Recognition of an SCP domain by a helical minibinder

The surface covered by the binder lay on an SCP domain-containing protein from Nonomuraea. It comprised a helix bearing small and branched nonpolar side chains among arginines, the basic loop that followed it, and the start of another helix nearby. The binder was a helical protein of 83 residues. All structures and binding outcomes here were computer predictions, not measurements.

Target sequence: MRRPLGLLAATTALATITAPASPARAVTASASSAAKVGSAQENEVVRLVNVRRAKKKGCRALKHHPQLHRAARGHSTDMAEQGYFAGTSRDGRSLTDRIEEAGFTGGTSFAENIAKGQRTPAQVVQAWMNASSTKPAIMNCRFTFIGVGAVKDSDGAIYWTQTFAAR

Starting binder: MLEELKALMSYLIDQLFEVQDVYYTSKNLSPETRERAEKRIKALADAAELIDQAVIIAENGDGGEESQRRIAELVREAMRALQ

Modelled complex:
């Protein structure tokens, strides 16, 4: 039996409204001991998402948050290791459960997109932008933070998670 | 070719975020300056999006004539967007 769909599965998230945050101070290489969040590949997803958001007035650049990154990578790890593809974790945890477990507090709304099989950041961001179920989270101007996880399974397929928060 | 496209993409993104930072953090921008910044942000974002499409083609393409022609068209359009 062949699986009919699985190339681009996405969890469309409900976005809620709150006041937008101050703009990110991108490119300031202030080495205030802040470690780089995520891998180069994960950070490139953030940069490309922010290019897409820049086309919409009022959408500020998202800041890659270490706790959201931890939640996103944890979910991609769980999917890759346990061989499933869904917004709900194998053990029943929701998106908000994973965010809380990672220690992220003060969020007012959340969203998450997942993908499997794209090999590069450019490919996965384009795939999310092409799907009506996943594009709205990227283009939601209320979000101020993002976390990205990219984890290969044993067959070399990459599981991607992007997790958004308003705070 | 892929490396050159990625370098151009990186440059465009850095310029885009620099203009955005000024636009969103500056107080008392004149209407003229505000409009110029908005046009620049749009131009940089449009160009970066076109170069990103070229990157995708270069990553997936076979290096054939059709792929190279499409990349060249996207680069030309990106340069026009920056005028």
């Amino acid at each position: 039996m062949r699986r009919p769909l699985g190339l681009l599965a996405a969890t469309t998230a409900l976005a809620t409204i709150t006041a937008p945050a101050s703009p990110a101070r991108a490119v300031t290489a202030s080495a205030s001991s802040a470690a780089k969040v995520g891998s180069a590949q994960e950070n490139e997803v953030v940069r490309l998402v922010n290019v897409r958001r820049a086309k919409k007035k009022g959408c500020r650049a998202l800041k890659h948050h270490p706790q959201l990154h931890r939640a996103a990578r944890g979910h991609s790890t769980d999917m890759a290791e346990q061989g499933y593809f869904a917004g709900t974790s194998r053990d029943g945890r929701s998106l908000t459960d994973r965010i809380e477990e990672a220690g992220f507090t003060g969020g007012t709304s959340f969203a998450e997109n997942i993908a499997k099989g794209q090999r590069t950041p450019a490919q996965v961001v384009q795939a999310w932008m092409n799907a009506s179920s996943t594009k709205p989270a990227i283009m939601n101007c209320r979000f101020t933070f993002i976390g990205v996880g990219a984890v290969k399974d044993s067959d070399g397929a990459i599981y991607w998670t992007q997790t958004f928060a308003a705070r | 070719m892929l490396e050159e496209l990625k370098a151009l993409m990186s440059y465009l993104i850095d310029q885009l975020f620099e203009v955005q930072d000024v636009y969103y953090t500056s107080k008392n921008l004149s209407p003229e300056t505000r409009e110029r910044a908005e046009k620049r942000i749009k131009a940089l974002a449009d160009a970066a999006e076109l170069i990103d499409q070229a990157v995708i083609i270069a990553e997936n393409g076979d290096g054939g004539e059709e792929s190279q022609r499409r990349i060249a068209e996207l680069v030309r359009e990106a340069m026009r967007a920056l005028q």

On the binder's first helix, I13, L16 and F17 covered target R47, N50, V51 and A54, and D14 paired with target R47. Binder Y24 lay against target R60 and hydrogen-bonded to the backbone of G58. The second helix formed salt bridges from E38 to target K57, D46 to K55, E49 to R52 and K55, and D52 to R52. Farther along, binder I56, E59 and N60 met target T120, A122, Q123 and Q126. Each candidate was made from, and compared with, the best design so far, called the baseline.

Given F17S, the model expected essentially unaltered binding, and the baseline stood. The ring on the first helix had rested against target N50, whereas serine found no lasting partner. The binder shifted, and its D14 lost the salt bridge to target R47, so neither interaction appeared essential.

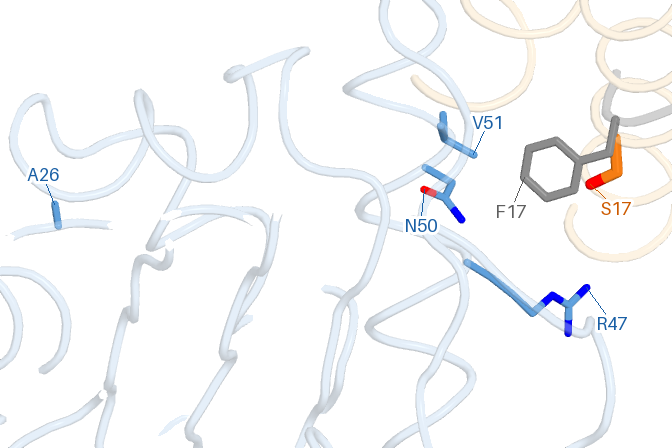
F17S beside target A26, R47, N50 and V51, with the old side chain in gray, the new one in orange and target residues in blue. Only one of the repeated predictions is pictured each time, with dashes for its possible hydrogen bonds; the text follows the consensus of the predictions, so the two can differ.

Predicted binding after F17A was about unchanged, and the mutation was dropped. Alanine likewise gave up target N50, moved the binder and broke the bridge to target R47. Two small replacements thus suggested that the ring contributed little net benefit.

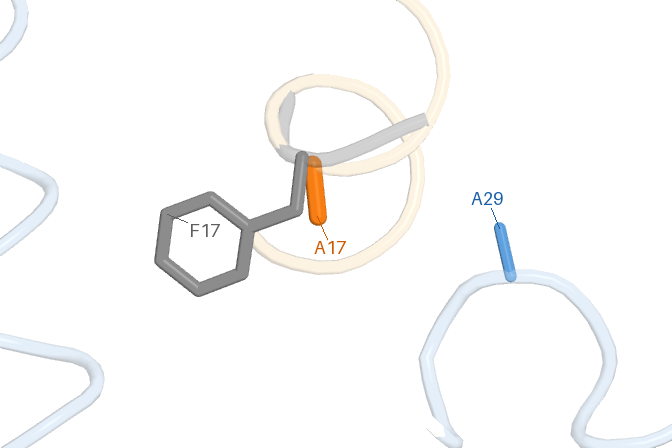
F17A with target A29, the old binder superimposed on the new pose.

Should L8I/G64S be made, the prediction ran, recognition of the target would improve. Neither position 8 in the first helix nor position 64 in a loop held a steady target contact, before or after. The binder shifted and its E49 lost the salt bridge to target R52, so the contacts did not explain the gain. The pair entered the baseline.

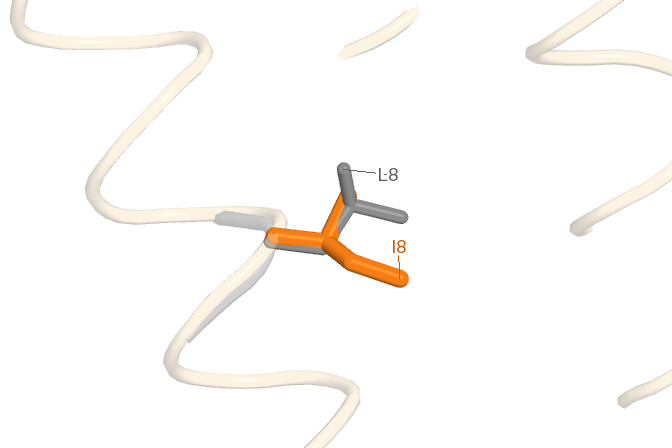
L8I, with the old binder superimposed on the new pose and no target residue near enough to draw.

The K42I candidate was assessed next, and its computed binding was far stronger than the baseline's. Lysine at this second-helix position had made no steady contact, but isoleucine lay against target K55. As the binder resettled, its I41 reached target A54 and its E49 stopped packing against K55. The mutation plausibly removed a positive charge near a basic loop while offering nonpolar surface to the hydrocarbon stem of K55. It was carried forward.

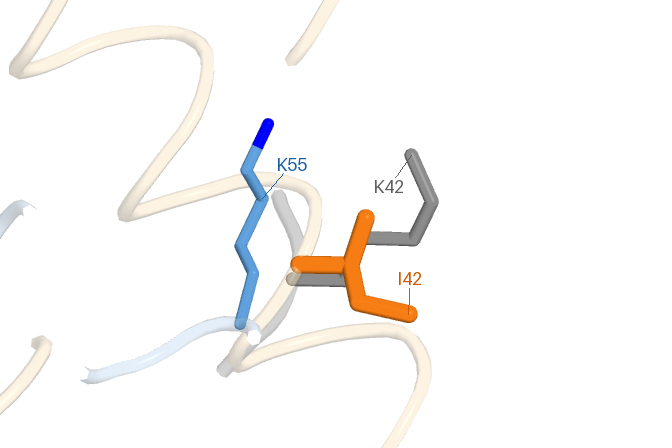
K42I with target K55.

According to the prediction, the Q68L candidate bound much as the baseline did, and it was not kept. Neither glutamine nor leucine engaged the target from this site on the third helix.

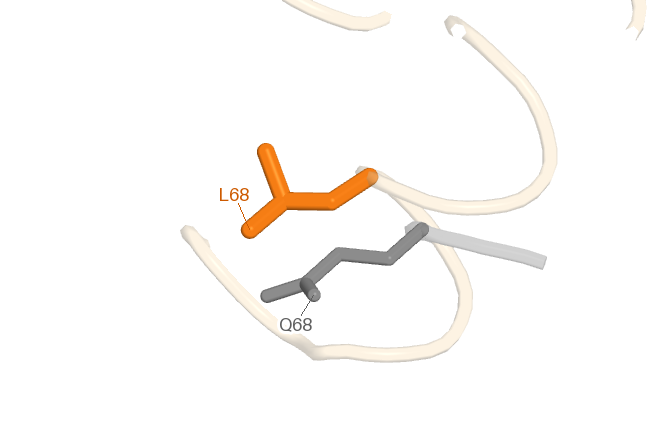
Q68L, with no target residue near enough to draw.

The expected effect of E38D/D52E on affinity was negligible, and the baseline stayed. Both second-helix acids kept their salt bridges, to target K57 and R52 respectively, and the longer E52 also reached target L48 and A122. The binder moved, and its Y24 lost the hydrogen bond to target G58. These charge pairs seemed tolerant of side-chain length, although opposing effects could have cancelled.

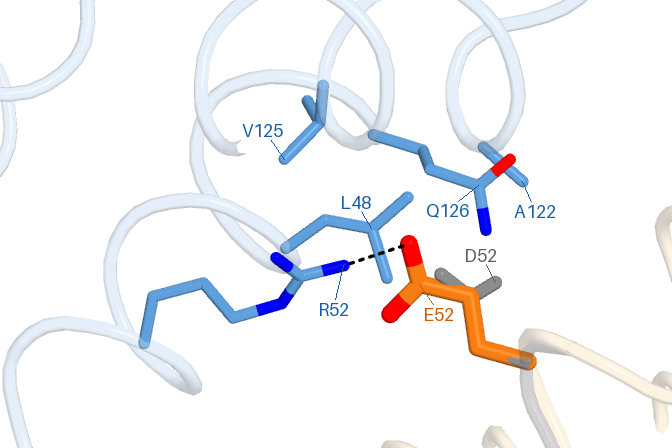
D52E with target L48, R52, A122, V125 and Q126, the old binder superimposed on the new pose.

Given D46Q/I56F, the model expected greatly diminished binding. On the second helix, D46 had paired with target K55, and I56 had fitted against target A122, Q123 and Q126. The candidate could not be placed reliably on the target and was discarded. Loss of the charge, crowding by the ring, or both might have been responsible.

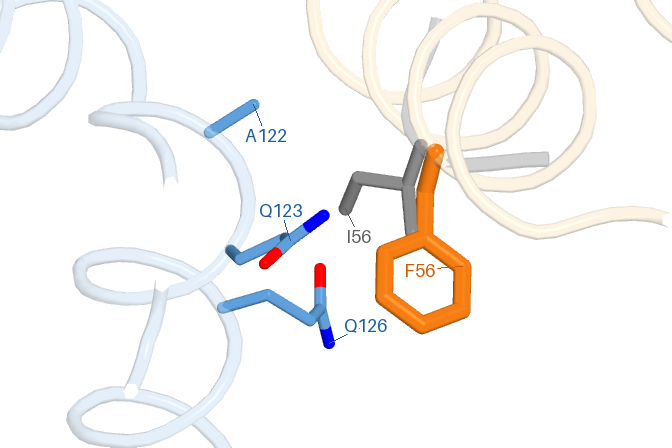
I56F with target A122, Q123 and Q126, the candidate superimposed on the earlier pose.

Predicted binding after M9R/D46S was reduced, and the pair was set aside. On the first helix, M9 had only grazed target L48, whereas arginine formed a salt bridge with target E44. Serine at binder position 46 traded the bridge to target K55 for a glancing contact. The pose also changed, costing binder Y24 its hydrogen bond to target G58. The new charge pair apparently did not cover the losses.

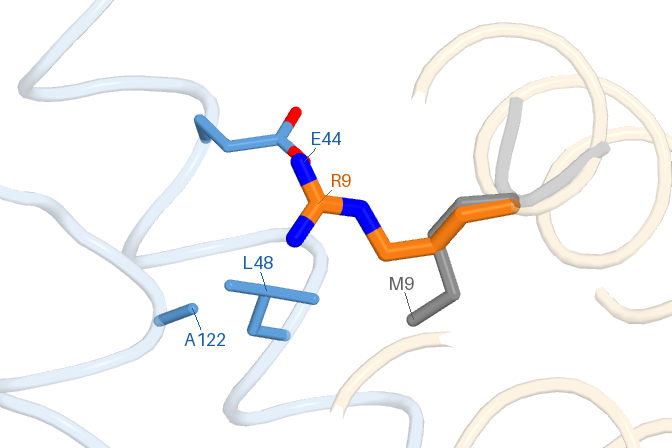
M9R with target E44, L48 and A122, the old binder superimposed on the new pose.

Were D46S made alone, recognition was predicted to deteriorate sharply, so the baseline held. The binder again shifted, and the short, neutral serine scarcely reached target K55. This isolated the cost of replacing D46 and pointed to its salt bridge as an anchor, consistent with every candidate that lacked it. The milder loss in the preceding pair suggested that M9R had partly compensated.

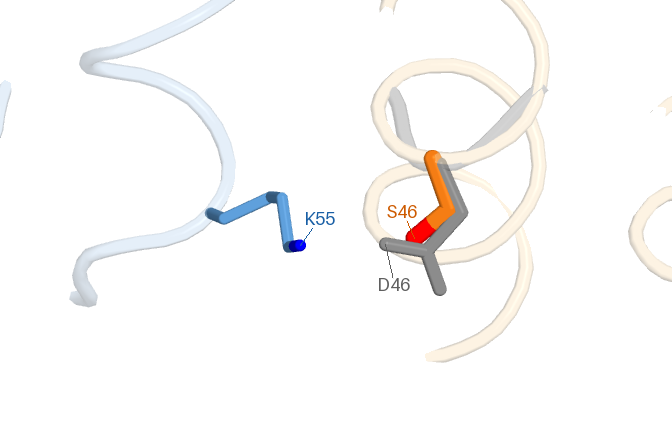
D46S with target K55, the old binder superimposed on the new pose.

When the E59V candidate was assessed, its modelled binding was far weaker than the baseline's. Near the end of the second helix, glutamate had lain against target T120 and hydrogen-bonded to both T120 and Q123. Valine merely brushed T120, and in the altered pose binder I42 left target K55. This polar patch seemed to need a long hydrogen-bond acceptor, and E59 was retained.

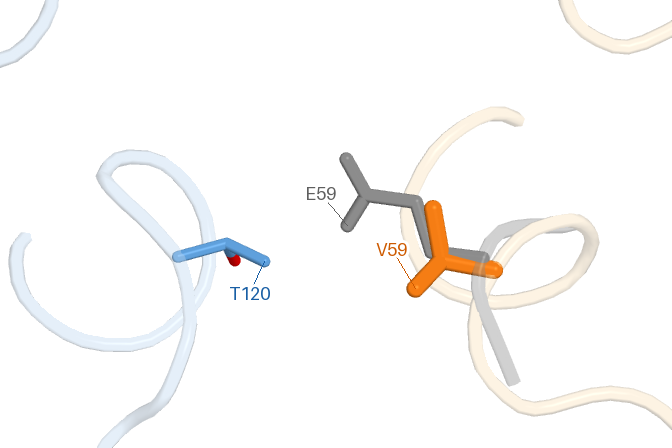
E59V with target T120, the old binder superimposed on the new pose.

According to the prediction, Y24F/I41R bound much worse than the baseline. Without its hydroxyl, binder residue 24 lost the hydrogen bond to target G58, though the ring lay along G58, C59 and R60. Arginine at binder position 41 replaced packing against target A54 with a hydrogen bond to its backbone. The binder shifted, its Q20 bonding to the backbone of target C59 and its I42 leaving K55. Since the Y24 bond had once been lost without evident cost, a positive charge beside the basic loop was the likelier cause, but the mutations were not separated. Neither was kept.

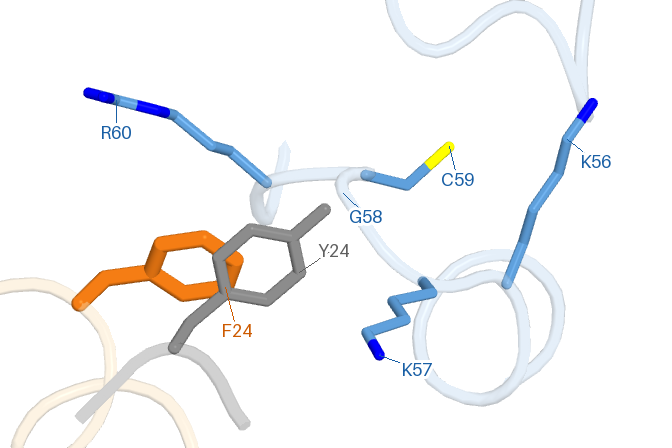
Y24F with target K56, K57, G58, C59 and R60.

The expected effect of E49W on affinity was severely detrimental, and it was rejected. Glutamate in the middle of the second helix had rested against target R52, and with tryptophan no dependable arrangement of the complex emerged. A bulky, uncharged ring probably suited this central, basic site poorly.

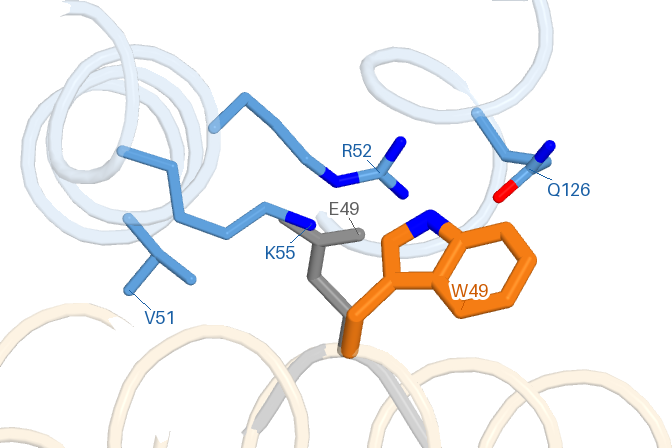
E49W with target V51, R52, K55 and Q126, the candidate superimposed on the earlier pose.

Given E49Q/E59N, the model expected much poorer binding, and the baseline remained. Neutral amides replaced the binder acids that had met target R52 and the T120 and Q123 patch, and the binding position became uncertain. Charge at either site, or reach at position 59, could have mattered, but the pair did not reveal which.

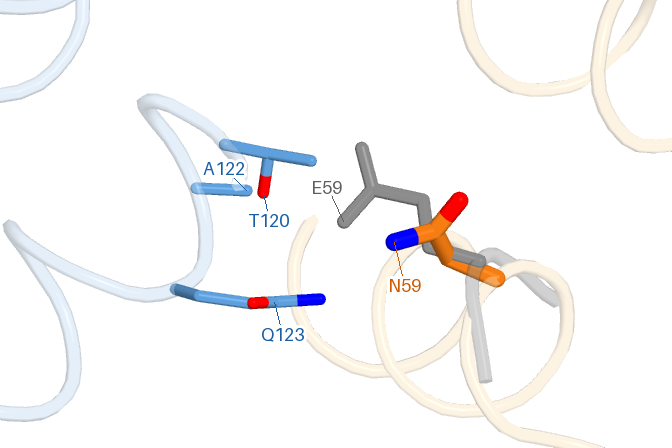
E59N with target T120, A122 and Q123, the candidate superimposed on the earlier pose.

Predicted binding after I13V/D52I was improved, and this candidate became the baseline. On the first helix, valine kept the contacts that isoleucine had made with target R47 and V51. On the second, residue 52 exchanged its salt bridge to target R52 for packing against target L48. Binder F17 also gained contact with target V51. Covering more nonpolar surface may have outweighed the lost charge pair, although neither mutation was tested alone.

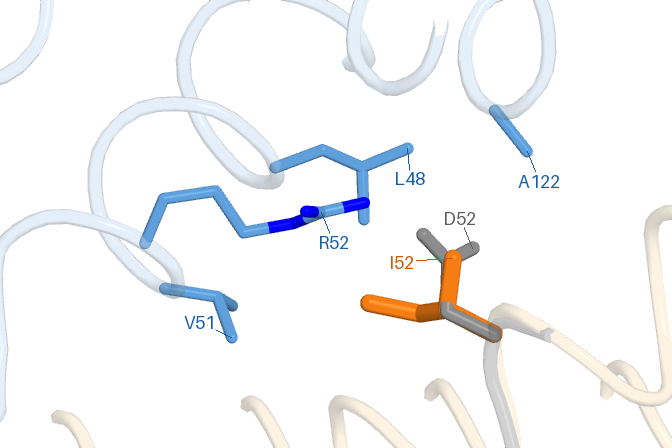
D52I with target L48, V51, R52 and A122, the old binder superimposed on the new pose.

Should V13I/Q20M be made, recognition was expected to continue about unaltered, and the pair was not adopted. The restored isoleucine still met target R47 and V51. On the same helix, methionine settled against target A54, where glutamine had only skimmed A54 and C59. The result hinted that D52I had supplied the previous gain, unless Q20M masked a cost at position 13.

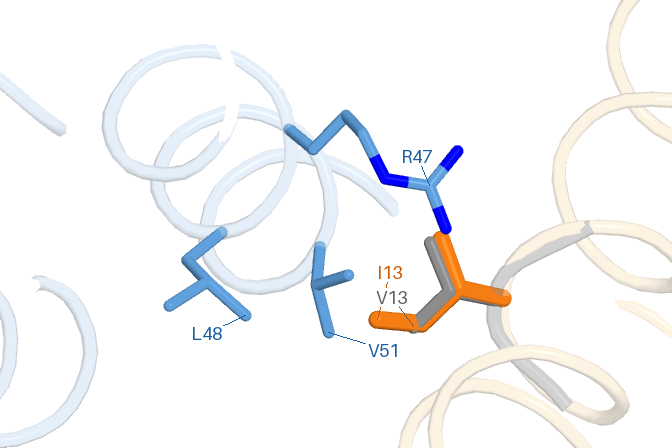
V13I with target R47, L48 and V51.

For the S26E candidate, computed binding was on par with that of the baseline, which stayed in place. The pose moved, but this binder loop residue made no lasting target contact in either form. Added negative charge seemed of little use without a partner.

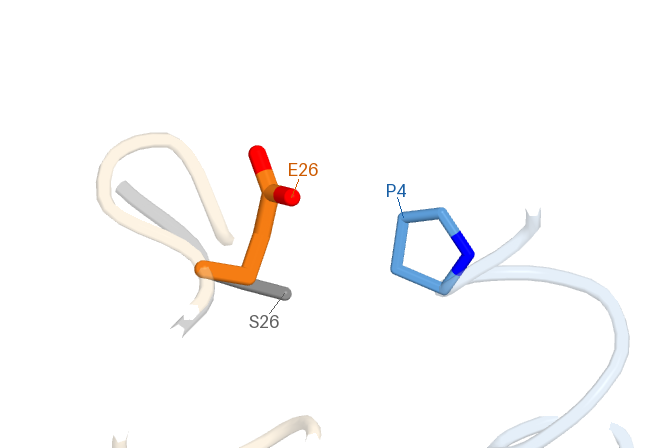
S26E with target P4, the old binder superimposed on the new pose.

The best design overall carried L8I/I13V/K42I/D52I/G64S. It was predicted to bind far better than the starting design, with a confidently modelled interface.

Final binder: MLEELKAIMSYLVDQLFEVQDVYYTSKNLSPETRERAEKRIIALADAAELIIQAVIIAENGDGSEESQRRIAELVREAMRALQ

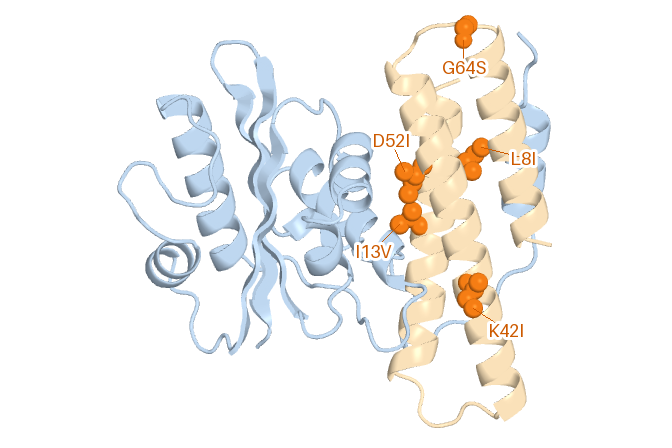
The final complex, with the target in pale blue, the binder in pale orange and side chains that differ from the start as orange spheres.

The predictions favored a binder that covered the target's nonpolar strip and met its polar neighbors with well-placed acids. Binder V13, L16, F17, I41 and I52 covered target L48, V51 and A54, while I56 lay against A122, Q123 and Q126. Isoleucine was strongly favored over lysine at binder position 42, although in the final complex it was A45 that packed against target K55. The clearest polar requirements were binder D46 opposite target K55, E59 at T120 and Q123, and, less cleanly isolated, E49 beside R52. Binder D14 and E38 supplied further salt bridges, and positions 13, 17, 26 and 68 appeared tolerant of the changes tried. The changes to avoid were removing the acid at 46 or 59, placing a bulky ring at 49, and probably setting a positive charge at 41 or 42, beside the target's basic loop.